The target was a Halobacterial output domain-containing protein from Haloarcula, and the binder was a nanobody; residues are numbered sequentially along each chain shown.

Target sequence: MKRPVDPSTPVHIAVKETIAALEDCHPTQLGSLEMVVDGERLDAVLDAPSEELPMLFQYCGYTVSVDDTGTLCVEN

Starting nanobody sequence: QVQLQESGGGLVQAGGSLRLSCAASGNSVSRLAVGWYRQAPGKEREFVAGIFSGGTNYADSVKGRFTISRDNAKNTVYLQMNSLKPEDTAVYYCAALDYDSIFDYWGQGTQVTVSS

This is the structural model for those sequences.
């Protein structure tokens, strides 16, 4: 699944709400993101140098990536 | 840091009603996704109801009987529990996802006991 991140939405919320929609659940039912990714780095990902992107991590059984165009990709 | 405090638990007869409150501090409830959970003795903690920017969710076992709501002026999320059954007996917890940090927060719980 691919979608752009709304610039007005924190990236960690975009991740949690996207996976919550895929799982048909409430965002608090998901595990803590802090266990798998640095929160400051994740929320600043759209400002990161392009040679450091995409940012990639595993979360809730999904492979999550965010690229330099602000596209969120969630795959299992 | 967000802090959550539940209140409103107690003993109630089957068929009765109770309203739980989850008072938040450290951020506005409009910046939180808030969920209610419950744990009965010997059982796993289970989701009951939640509210967030995308709307509300309910567990099938409470749908039509429980209503979650938010009061921004009081910075509080409520769980209105109607038509209570002995099976609803549990410790009820609120949990929050903070939109302004990646941390999740939990309250200490409030006991609800429904007698037959």
């Amino acid at each position: 699944m691919k979608r752009p991140v709304d610039p007005s939405t924190p990236v960690h919320i975009a991740v949690k709400e996207t996976i919550a929609a895929l799982e048909d659940c409430h965002p608090t039912q998901l595990g803590s993101l802090e266990m798998v990714v640095d929160g400051e780095r994740l929320d600043a990902v759209l400002d990161a140098p392009s040679e450091e992107l995409p940012m990639l991590f595993q979360y809730c059984g999904y492979t999550v990536s965010v690229d330099d165009t602000g596209t969120l990709c969630v795959e299992n | 840091q967000v802090q959550l405090q539940e209140s409103g638990g107690g003993l109630v007869q089957a068929g009765g009603s109770l309203r739980l409150s989850c008072a938040a501090s450290g951020n506005s409830v409009s910046r939180l996704a808030v969920g209610w959970y419950r744990q009965a003795p010997g059982k796993e903690r289970e989701f009951v109801a939640g509210i967030f920017s995308g709307g509300t969710n309910y567990a099938d076992s409470v749908k039509g009987r429980f209503t979650i709501s938010r009061d921004n002026a009081k910075n509080t999320v409520y769980l209105q529990m109607n038509s209570l059954k002995p099976e609803d007996t549990a410790v009820y917890y609120c949990a929050a996802l903070d939109y302004d940090s990646i941390f999740d927060y939990w309250g200490q719980g409030t006991q609800v006991t429904v007698s037959s």

Every structure and every outcome reported here was computed from a model's interface score, not measured at the bench, so whether any of these designs really binds is unknown.

The first mutant was built on the starting nanobody, which served as the initial running best. It carried the substitution serine 53 to methionine, in the second binding loop (CDR2), where Ser53 hydrogen-bonded to the target's Glu17. With serine 53 to methionine, the binder was predicted to hold the target less firmly, and the running best was unchanged. Met53 could not be placed with confidence. Its side chain is greasy and cannot replace serine's hydrogen bond to an acidic residue, which probably contributed.

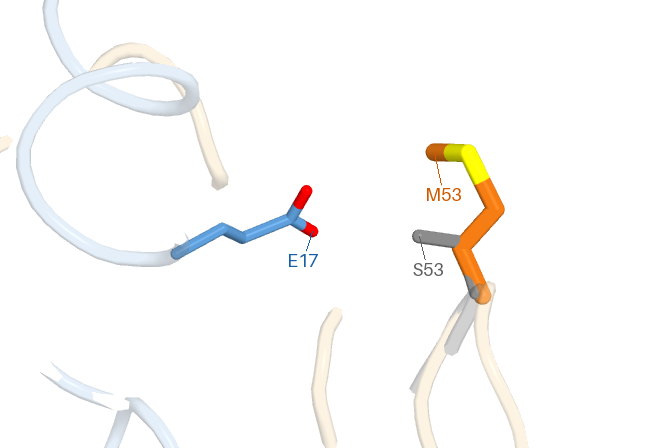
Close-up of serine 53 to methionine, laid onto the earlier design's pose, with the target's Glu17; the old side chain is gray, the new one orange and the target blue. Each close-up shows one of several predicted models, with close polar atoms joined by dashes; the text follows the consensus of the predictions, so the two can differ.

The second mutant combined isoleucine 51 to serine in CDR2 with aspartate 100 to glutamine in the third binding loop (CDR3). The backbone of Ile51 hydrogen-bonded to the target's His26, while Asp100 made only slight contact with the target's His12. Binding of this binder to the target, given both substitutions, was predicted to drop, and neither was kept. Neither new residue was confidently positioned, so the contacts did not explain the loss, and the pair left the two effects unseparated.

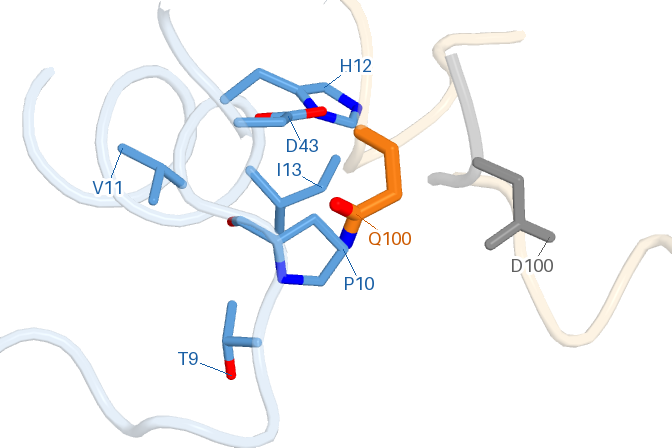
Close-up of aspartate 100 to glutamine, laid onto the earlier design's pose, near the target's Pro10, His12 and Asp43.

Leucine 97 to isoleucine came next, in CDR3. Leu97 rested against the target's Ile13 and the side chain of its Lys16. Variant leucine 97 to isoleucine behaved in the model as a compromised binder, so leucine stayed. The pose of Ile97 was uncertain. The two side chains are equally greasy and differ in where they branch, so shape rather than polarity may have mattered.

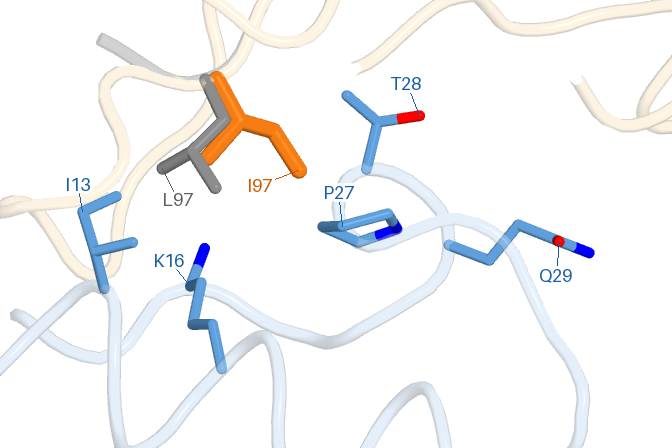
Close-up of leucine 97 to isoleucine, laid onto the earlier design's pose, with the target's Ile13, Lys16 and Pro27.

The fourth mutant carried isoleucine 102 to proline, also in CDR3. Ile102 lay against the target's Leu33, Glu34 and Gly39. When introduced into this binder, isoleucine 102 to proline was predicted to improve binding to the target, and Pro102 was carried forward. It contacted the target's His12 and Gly39, while the backbone hydrogen bond from the binder's Tyr99 to His12 disappeared. The contacts alone did not account for the gain; proline's rigidity may have helped hold the loop in a suitable shape.

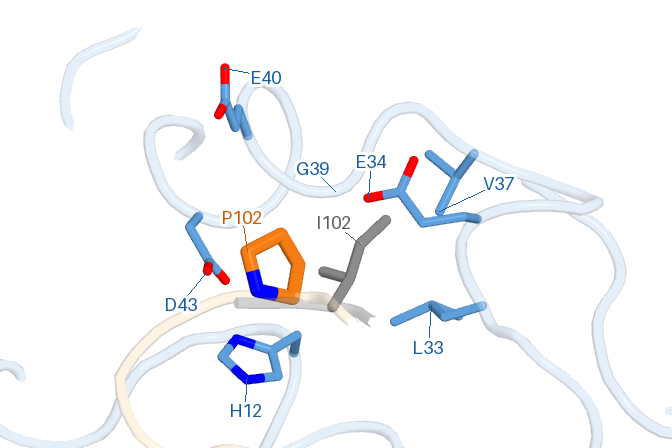
Close-up of isoleucine 102 to proline, with the target's His12, Leu33, Glu34 and Gly39.

The neighboring position was then tested with phenylalanine 103 to aspartate. Phe103 sat against the target's Glu34. As long as phenylalanine 103 to aspartate was included, the binder was expected to track the running best closely, and Phe103 was retained. Asp103 brought a negative charge close to that of Glu34. Such a pairing is normally unfavorable, so the level result suggests that neither the repulsion nor the lost aromatic contact weighed heavily here.

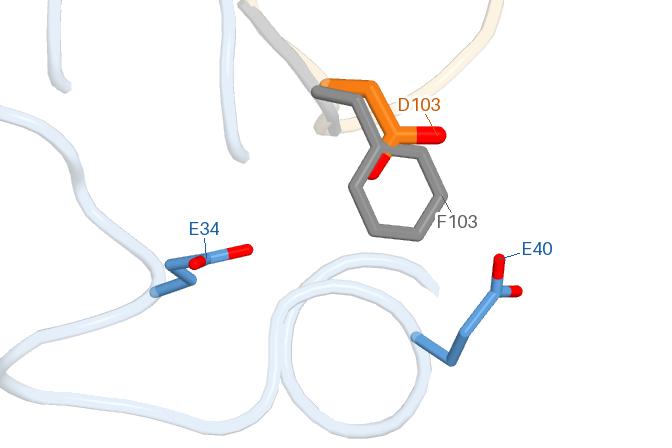
Close-up of phenylalanine 103 to aspartate, with the target's Glu34 and Glu40.

The next mutant paired asparagine 57 to phenylalanine in CDR2 with serine 101 to asparagine in CDR3. Asn57 touched the target's His26, and the backbone of Ser101 hydrogen-bonded to the target's His12. The binder bearing both substitutions was predicted to stick to the target as well as the running best, and neither was adopted. Phe57 spread over the target's Asp24, Cys25 and His26, and Asn101 kept the backbone bond. The wider aromatic contact brought no visible net benefit, although the pair could have hidden opposing effects.

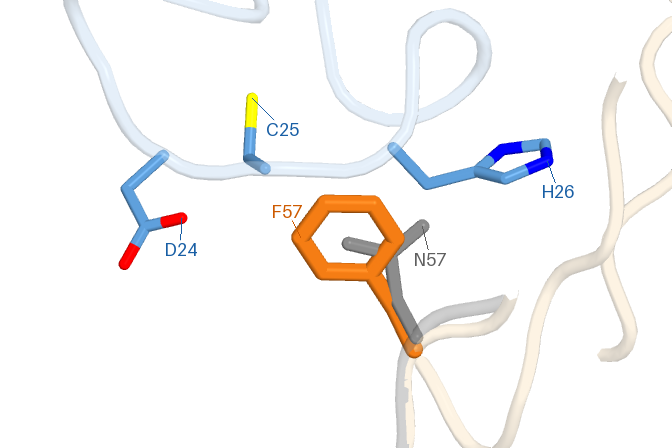
Close-up of asparagine 57 to phenylalanine, with the target's Asp24, Cys25 and His26.

Two adjacent CDR3 positions changed together in the following mutant: proline 102 back to isoleucine, and phenylalanine 103 to alanine. Pro102 contacted the target's His12 and Gly39, and Phe103 its Glu34. With these two substitutions, the binder was predicted to hold the target less firmly, and both original residues stayed. Ile102 returned to the target's Leu33, Glu34 and Gly39, whereas Ala103 made only marginal contact with Glu34. The loss agreed with the earlier gain from proline, but the smaller residue at 103 may have contributed.

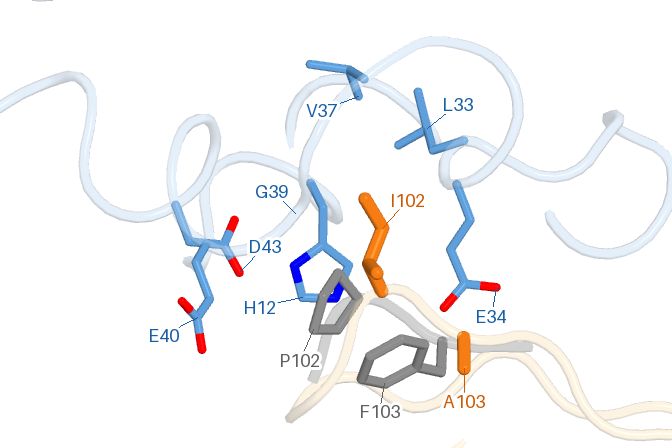
Close-up of proline 102 to isoleucine and phenylalanine 103 to alanine, with the target's His12, Leu33, Glu34 and Gly39.

The eighth mutant joined glycine 50 to arginine in CDR2 with proline 102 to serine. Gly50 lay at the edge of contact with the target's His26, and Pro102 still met His12 and Gly39. Binding of this binder to the target, given the two substitutions, was predicted to drop by a large margin, and neither was kept. Neither new side chain was placed reliably. Arginine is far bulkier than glycine and may not have fitted beside His26, but the loss of proline was an equally open explanation.

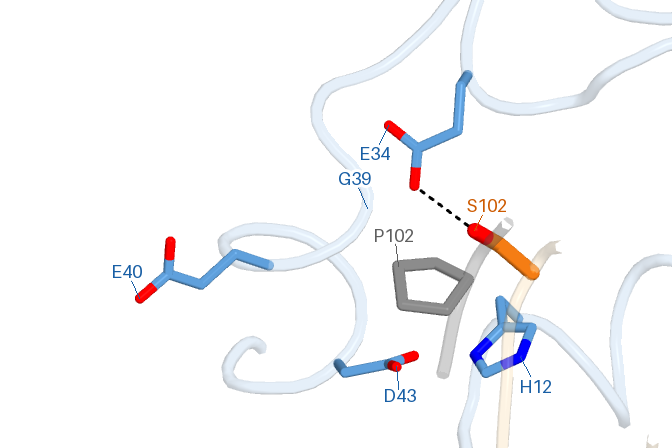
Close-up of proline 102 to serine, with the target's His12, Glu34 and Gly39.

Asparagine 57 to phenylalanine was then tried again, this time with alanine 96 to glutamine in CDR3. Asn57 contacted the target's His26, and Ala96 only grazed its Thr28. The variant with both substitutions behaved in the model as a severely compromised binder, and the running best stood. Neither residue had a dependable pose. Because Phe57 had been tolerated in its earlier pairing, the larger, polar Gln96 was the likelier source of trouble, though no mutant isolated it.

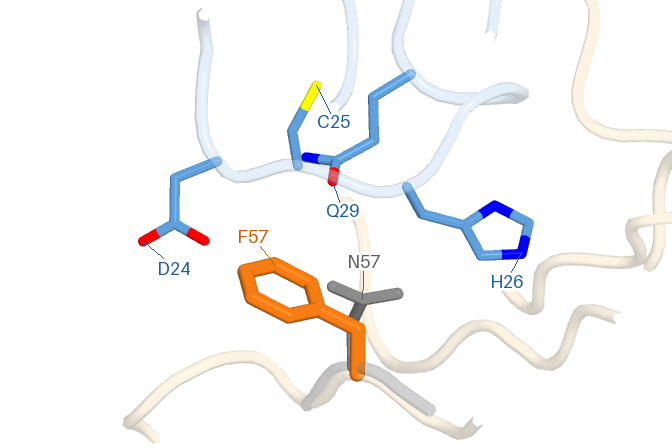
Close-up of asparagine 57 to phenylalanine, laid onto the earlier design's pose, with the target's Asp24, Cys25 and His26.

Glycine 50 to lysine and aspartate 98 to glutamine followed. Gly50 was marginal to the target's His26, whereas the backbone of Asp98 hydrogen-bonded to the target's His12. When introduced into this binder, the two substitutions were predicted to impair binding to the target greatly, and both were dropped. Neither new residue was modelled with confidence. A long, charged side chain in place of glycine may again have been too large, but the change at 98 could not be excluded as the cause.

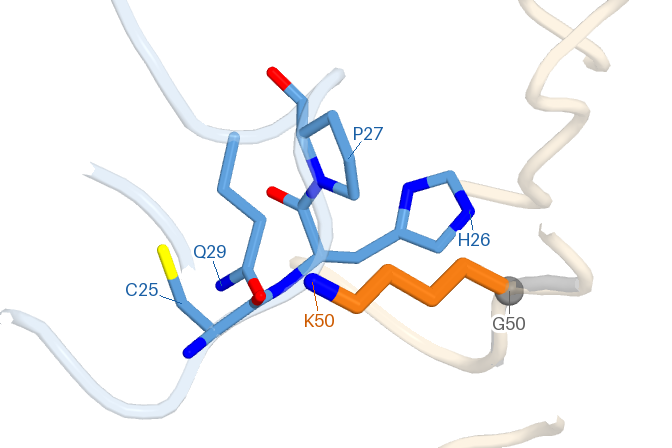
Close-up of glycine 50 to lysine, laid onto the earlier design's pose, with the target's Cys25, His26 and Pro27.

The next mutant combined asparagine 57 to lysine with tyrosine 99 to histidine. Asn57 touched the target's His26; Tyr99, in CDR3, lay against the target's Ile13 and hydrogen-bonded to its Glu17. As long as both substitutions were included, the binder was expected to outbind the running best, and both were carried forward. Lys57 formed a salt bridge with the target's Asp24 and contacted Cys25 and His26. His99 touched Pro10 and Ile13 but lost the bond to Glu17. The new charge pairing at 57 was a plausible source of the gain, although the two effects were not separated.

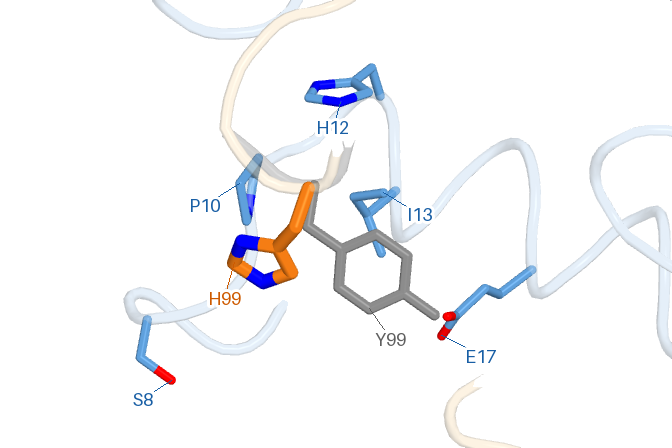
Close-up of tyrosine 99 to histidine, with the target's Pro10, Ile13 and Glu17.

Proline 102 to tyrosine was then paired with aspartate 104 to glycine, both in CDR3. Pro102 contacted the target's His12 and Gly39, and Asp104 formed a salt bridge with the target's Lys16. The binder bearing both substitutions was predicted to stick to the target far worse than the running best, and neither was kept. Both new residues were poorly defined in the model. Glycine has no side chain with which to pair with Lys16, a likely contributor alongside the loss of proline.

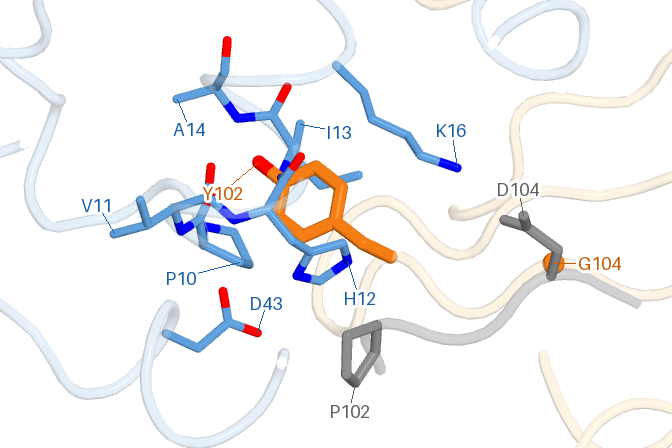
Close-up of proline 102 to tyrosine and aspartate 104 to glycine, laid onto the earlier design's pose, with the target's His12, Ile13 and Lys16.

Phenylalanine 52 to tyrosine was tested alone in CDR2. Phe52 rested on the target's His26 and Pro27. With phenylalanine 52 to tyrosine, the binder was predicted to hold the target just as firmly, and Phe52 remained in the running best. Tyr52 met the same two residues. The substitution adds a hydroxyl group to an otherwise similar ring, consistent with the unchanged contacts and outcome.

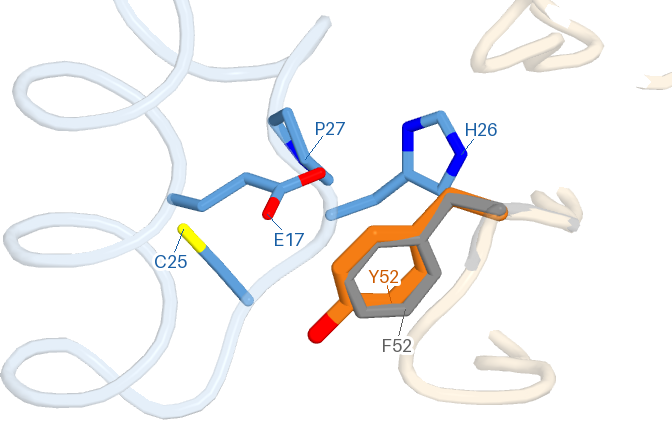
Close-up of phenylalanine 52 to tyrosine, with the target's Glu17, His26 and Pro27.

Both recently altered positions were revisited with lysine 57 to leucine and histidine 99 to glutamate. Lys57 held its salt bridge to the target's Asp24 and touched Cys25 and His26; His99 lay against the target's Pro10 and Ile13. Binding of this binder to the target, given the two substitutions, was predicted to drop sharply, and neither was adopted. Leu57 kept the contacts with Cys25 and His26 but not the salt bridge, while Glu99 retained only Ile13. The missing charge pair probably cost something, but its share could not be assigned.

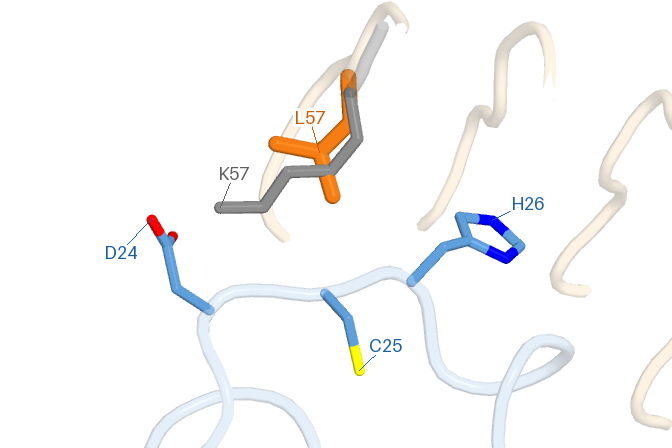
Close-up of lysine 57 to leucine, with the target's Asp24, Cys25 and His26.

The fifteenth mutant brought back phenylalanine 52 to tyrosine together with isoleucine 51 to asparagine. The backbone of Ile51 hydrogen-bonded to the target's His26, and Phe52 contacted His26 and Pro27. The variant with both substitutions behaved in the model as an improved binder, and both were carried forward. Asn51 preserved the backbone bond, while Tyr52 now touched the target's Glu17, Ala20 and Pro27. Elsewhere, the binder's Ala95 gained contact with Thr28 and its Leu97 with Pro27. Since Tyr52 alone had made no difference, the gain seemed to need Asn51, either by itself or in combination.

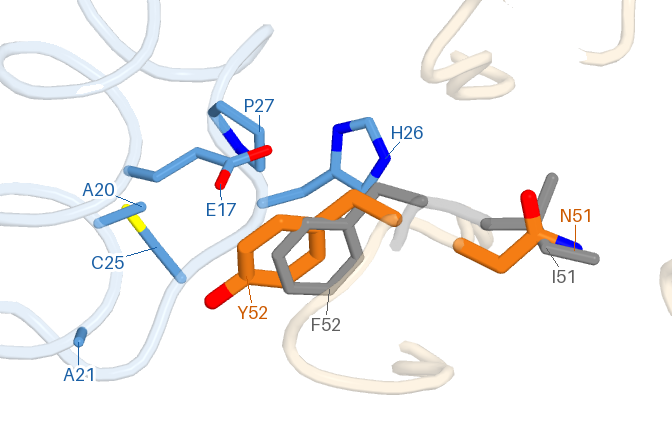
Close-up of phenylalanine 52 to tyrosine and isoleucine 51 to asparagine, with the target's Glu17, Ala20, His26 and Pro27.

Glycine 35 to arginine was then introduced in the first binding loop (CDR1). Gly35 made only slight contact with the target's His26 and Thr28. When introduced into this binder, glycine 35 to arginine was predicted to impair binding to the target greatly, and glycine was retained. Arg35 had no reliable placement. Its much larger side chain probably did not suit a position where the chains already ran close together.

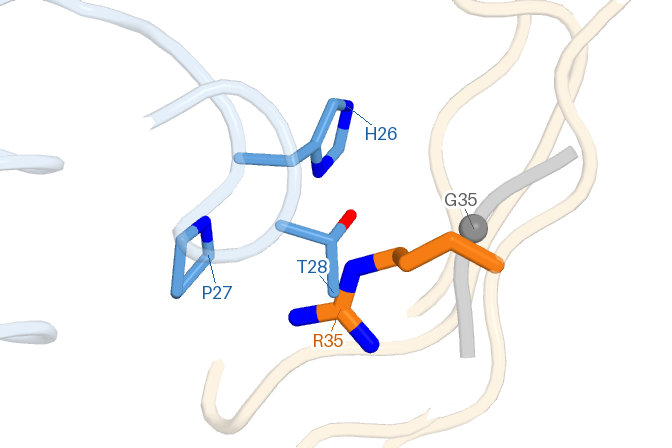
Close-up of glycine 35 to arginine, with the target's His26, Pro27 and Thr28.

The next pair was glycine 50 to serine and leucine 97 to phenylalanine. Gly50 skirted the target's His26, and Leu97 lay against the target's Ile13, Lys16 and Pro27. As long as both substitutions were included, the binder was expected to underperform the running best by a wide margin, and neither was kept. Both new residues were uncertainly posed. Phenylalanine is bulkier than leucine and may have overfilled its site, but the added serine could not be cleared of blame.

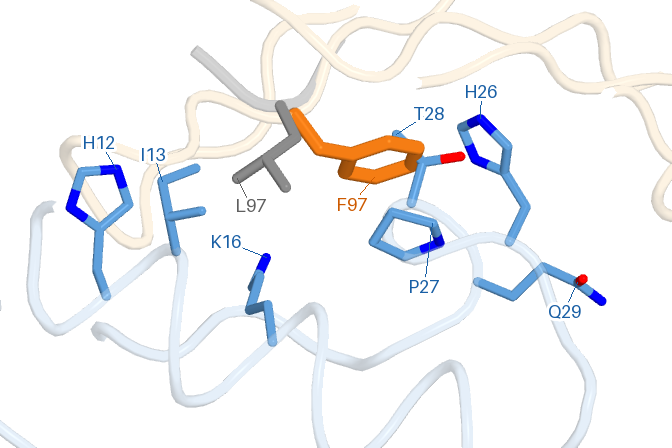
Close-up of leucine 97 to phenylalanine, laid onto the earlier design's pose, with the target's Ile13, Lys16 and Pro27.

Proline 102 to glutamine tested that CDR3 position alone. Pro102 touched the target's His12 and Gly39. The binder bearing proline 102 to glutamine was predicted to stick to the target far worse than the running best, so proline stayed. Gln102 contacted the same two residues, so the listed contacts did not explain the loss. Glutamine's greater flexibility was one possible reason.

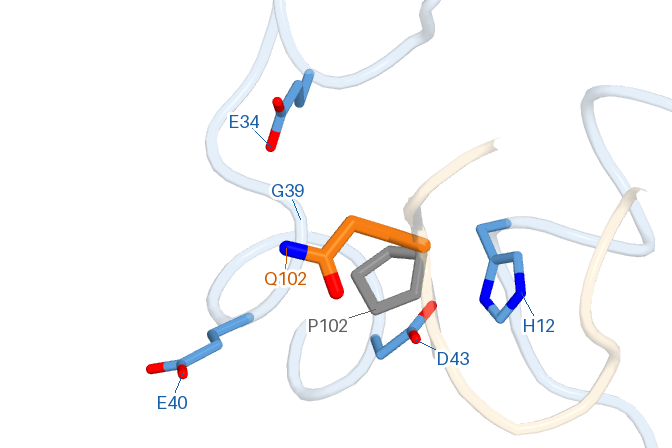
Close-up of proline 102 to glutamine, with the target's His12, Glu34 and Gly39.

Glycine 35 to glutamine was combined with leucine 97 to valine. Gly35 was peripheral to the target's His26 and Thr28, and Leu97 contacted Ile13, Lys16 and Pro27. With these two substitutions, the binder was predicted to hold the target much less firmly, and the running best was unchanged. Neither residue was confidently placed. Valine is shorter than leucine and glutamine larger than glycine, so either poorer filling or crowding could have been responsible.

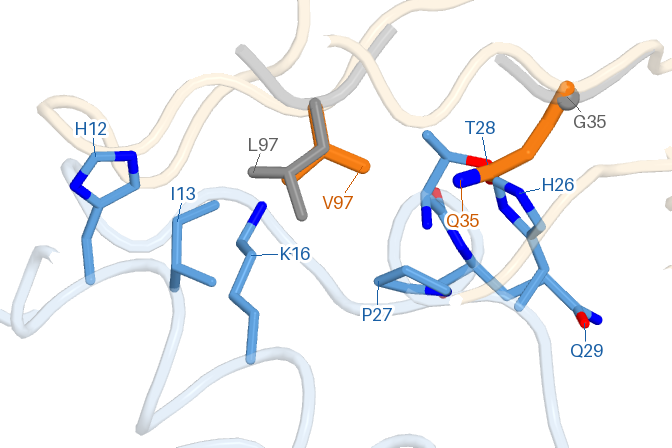
Close-up of leucine 97 to valine and glycine 35 to glutamine, laid onto the earlier design's pose, with the target's Ile13, Lys16, His26 and Pro27.

The overall best was therefore the fifteenth mutant, carrying Asn51, Tyr52, Lys57, His99 and Pro102. It was predicted to bind far better than the starting nanobody, with only moderate confidence in its modelled interface.

Final nanobody sequence: QVQLQESGGGLVQAGGSLRLSCAASGNSVSRLAVGWYRQAPGKEREFVAGNYSGGTKYADSVKGRFTISRDNAKNTVYLQMNSLKPEDTAVYYCAALDHDSPFDYWGQGTQVTVSS

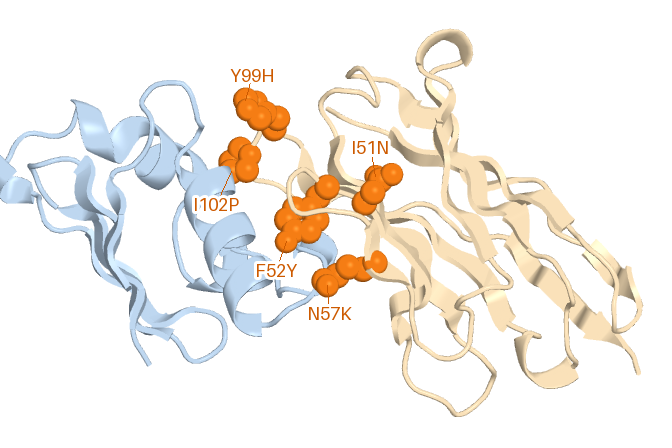
The whole final complex, with the target in pale blue, the binder in pale orange and the side chains that differ from the start as orange spheres.

Taken together, the predictions favored a binder that matched both the greasy and the charged features of this target. At position 97, leucine was preferred against Ile13, Lys16 and Pro27: isoleucine alone was worse, and phenylalanine and valine each failed in pairs. Proline was favored at 102, where glutamine alone was far worse despite similar contacts, and isoleucine, serine and tyrosine also lost ground, though in company with other changes.

Charge mattered in context. Lysine at 57 suited the acidic Asp24, and aspartate at 104 suited Lys16, although both inferences rested on paired substitutions. A small hydrogen-bonding residue such as serine was favored at 53, opposite Glu17; methionine was not. At 51 and 52, asparagine with tyrosine was the favored combination, while tyrosine alone was neutral. Histidine at 99 accompanied a gain and glutamate a large loss, but neither was tested alone.

The predictions also favored keeping glycine at 35, where arginine alone was far worse, and probably at 50, where every larger residue tried failed alongside a second change. Replacing Ala96 or Asp98 carried similar but unresolved risk. Position 103 looked more permissive, since aspartate matched phenylalanine there, even beside Glu34. For this target, the modelled results favored preserving the close-fitting glycines, Leu97 and Pro102, and placing charge where an opposite partner was available.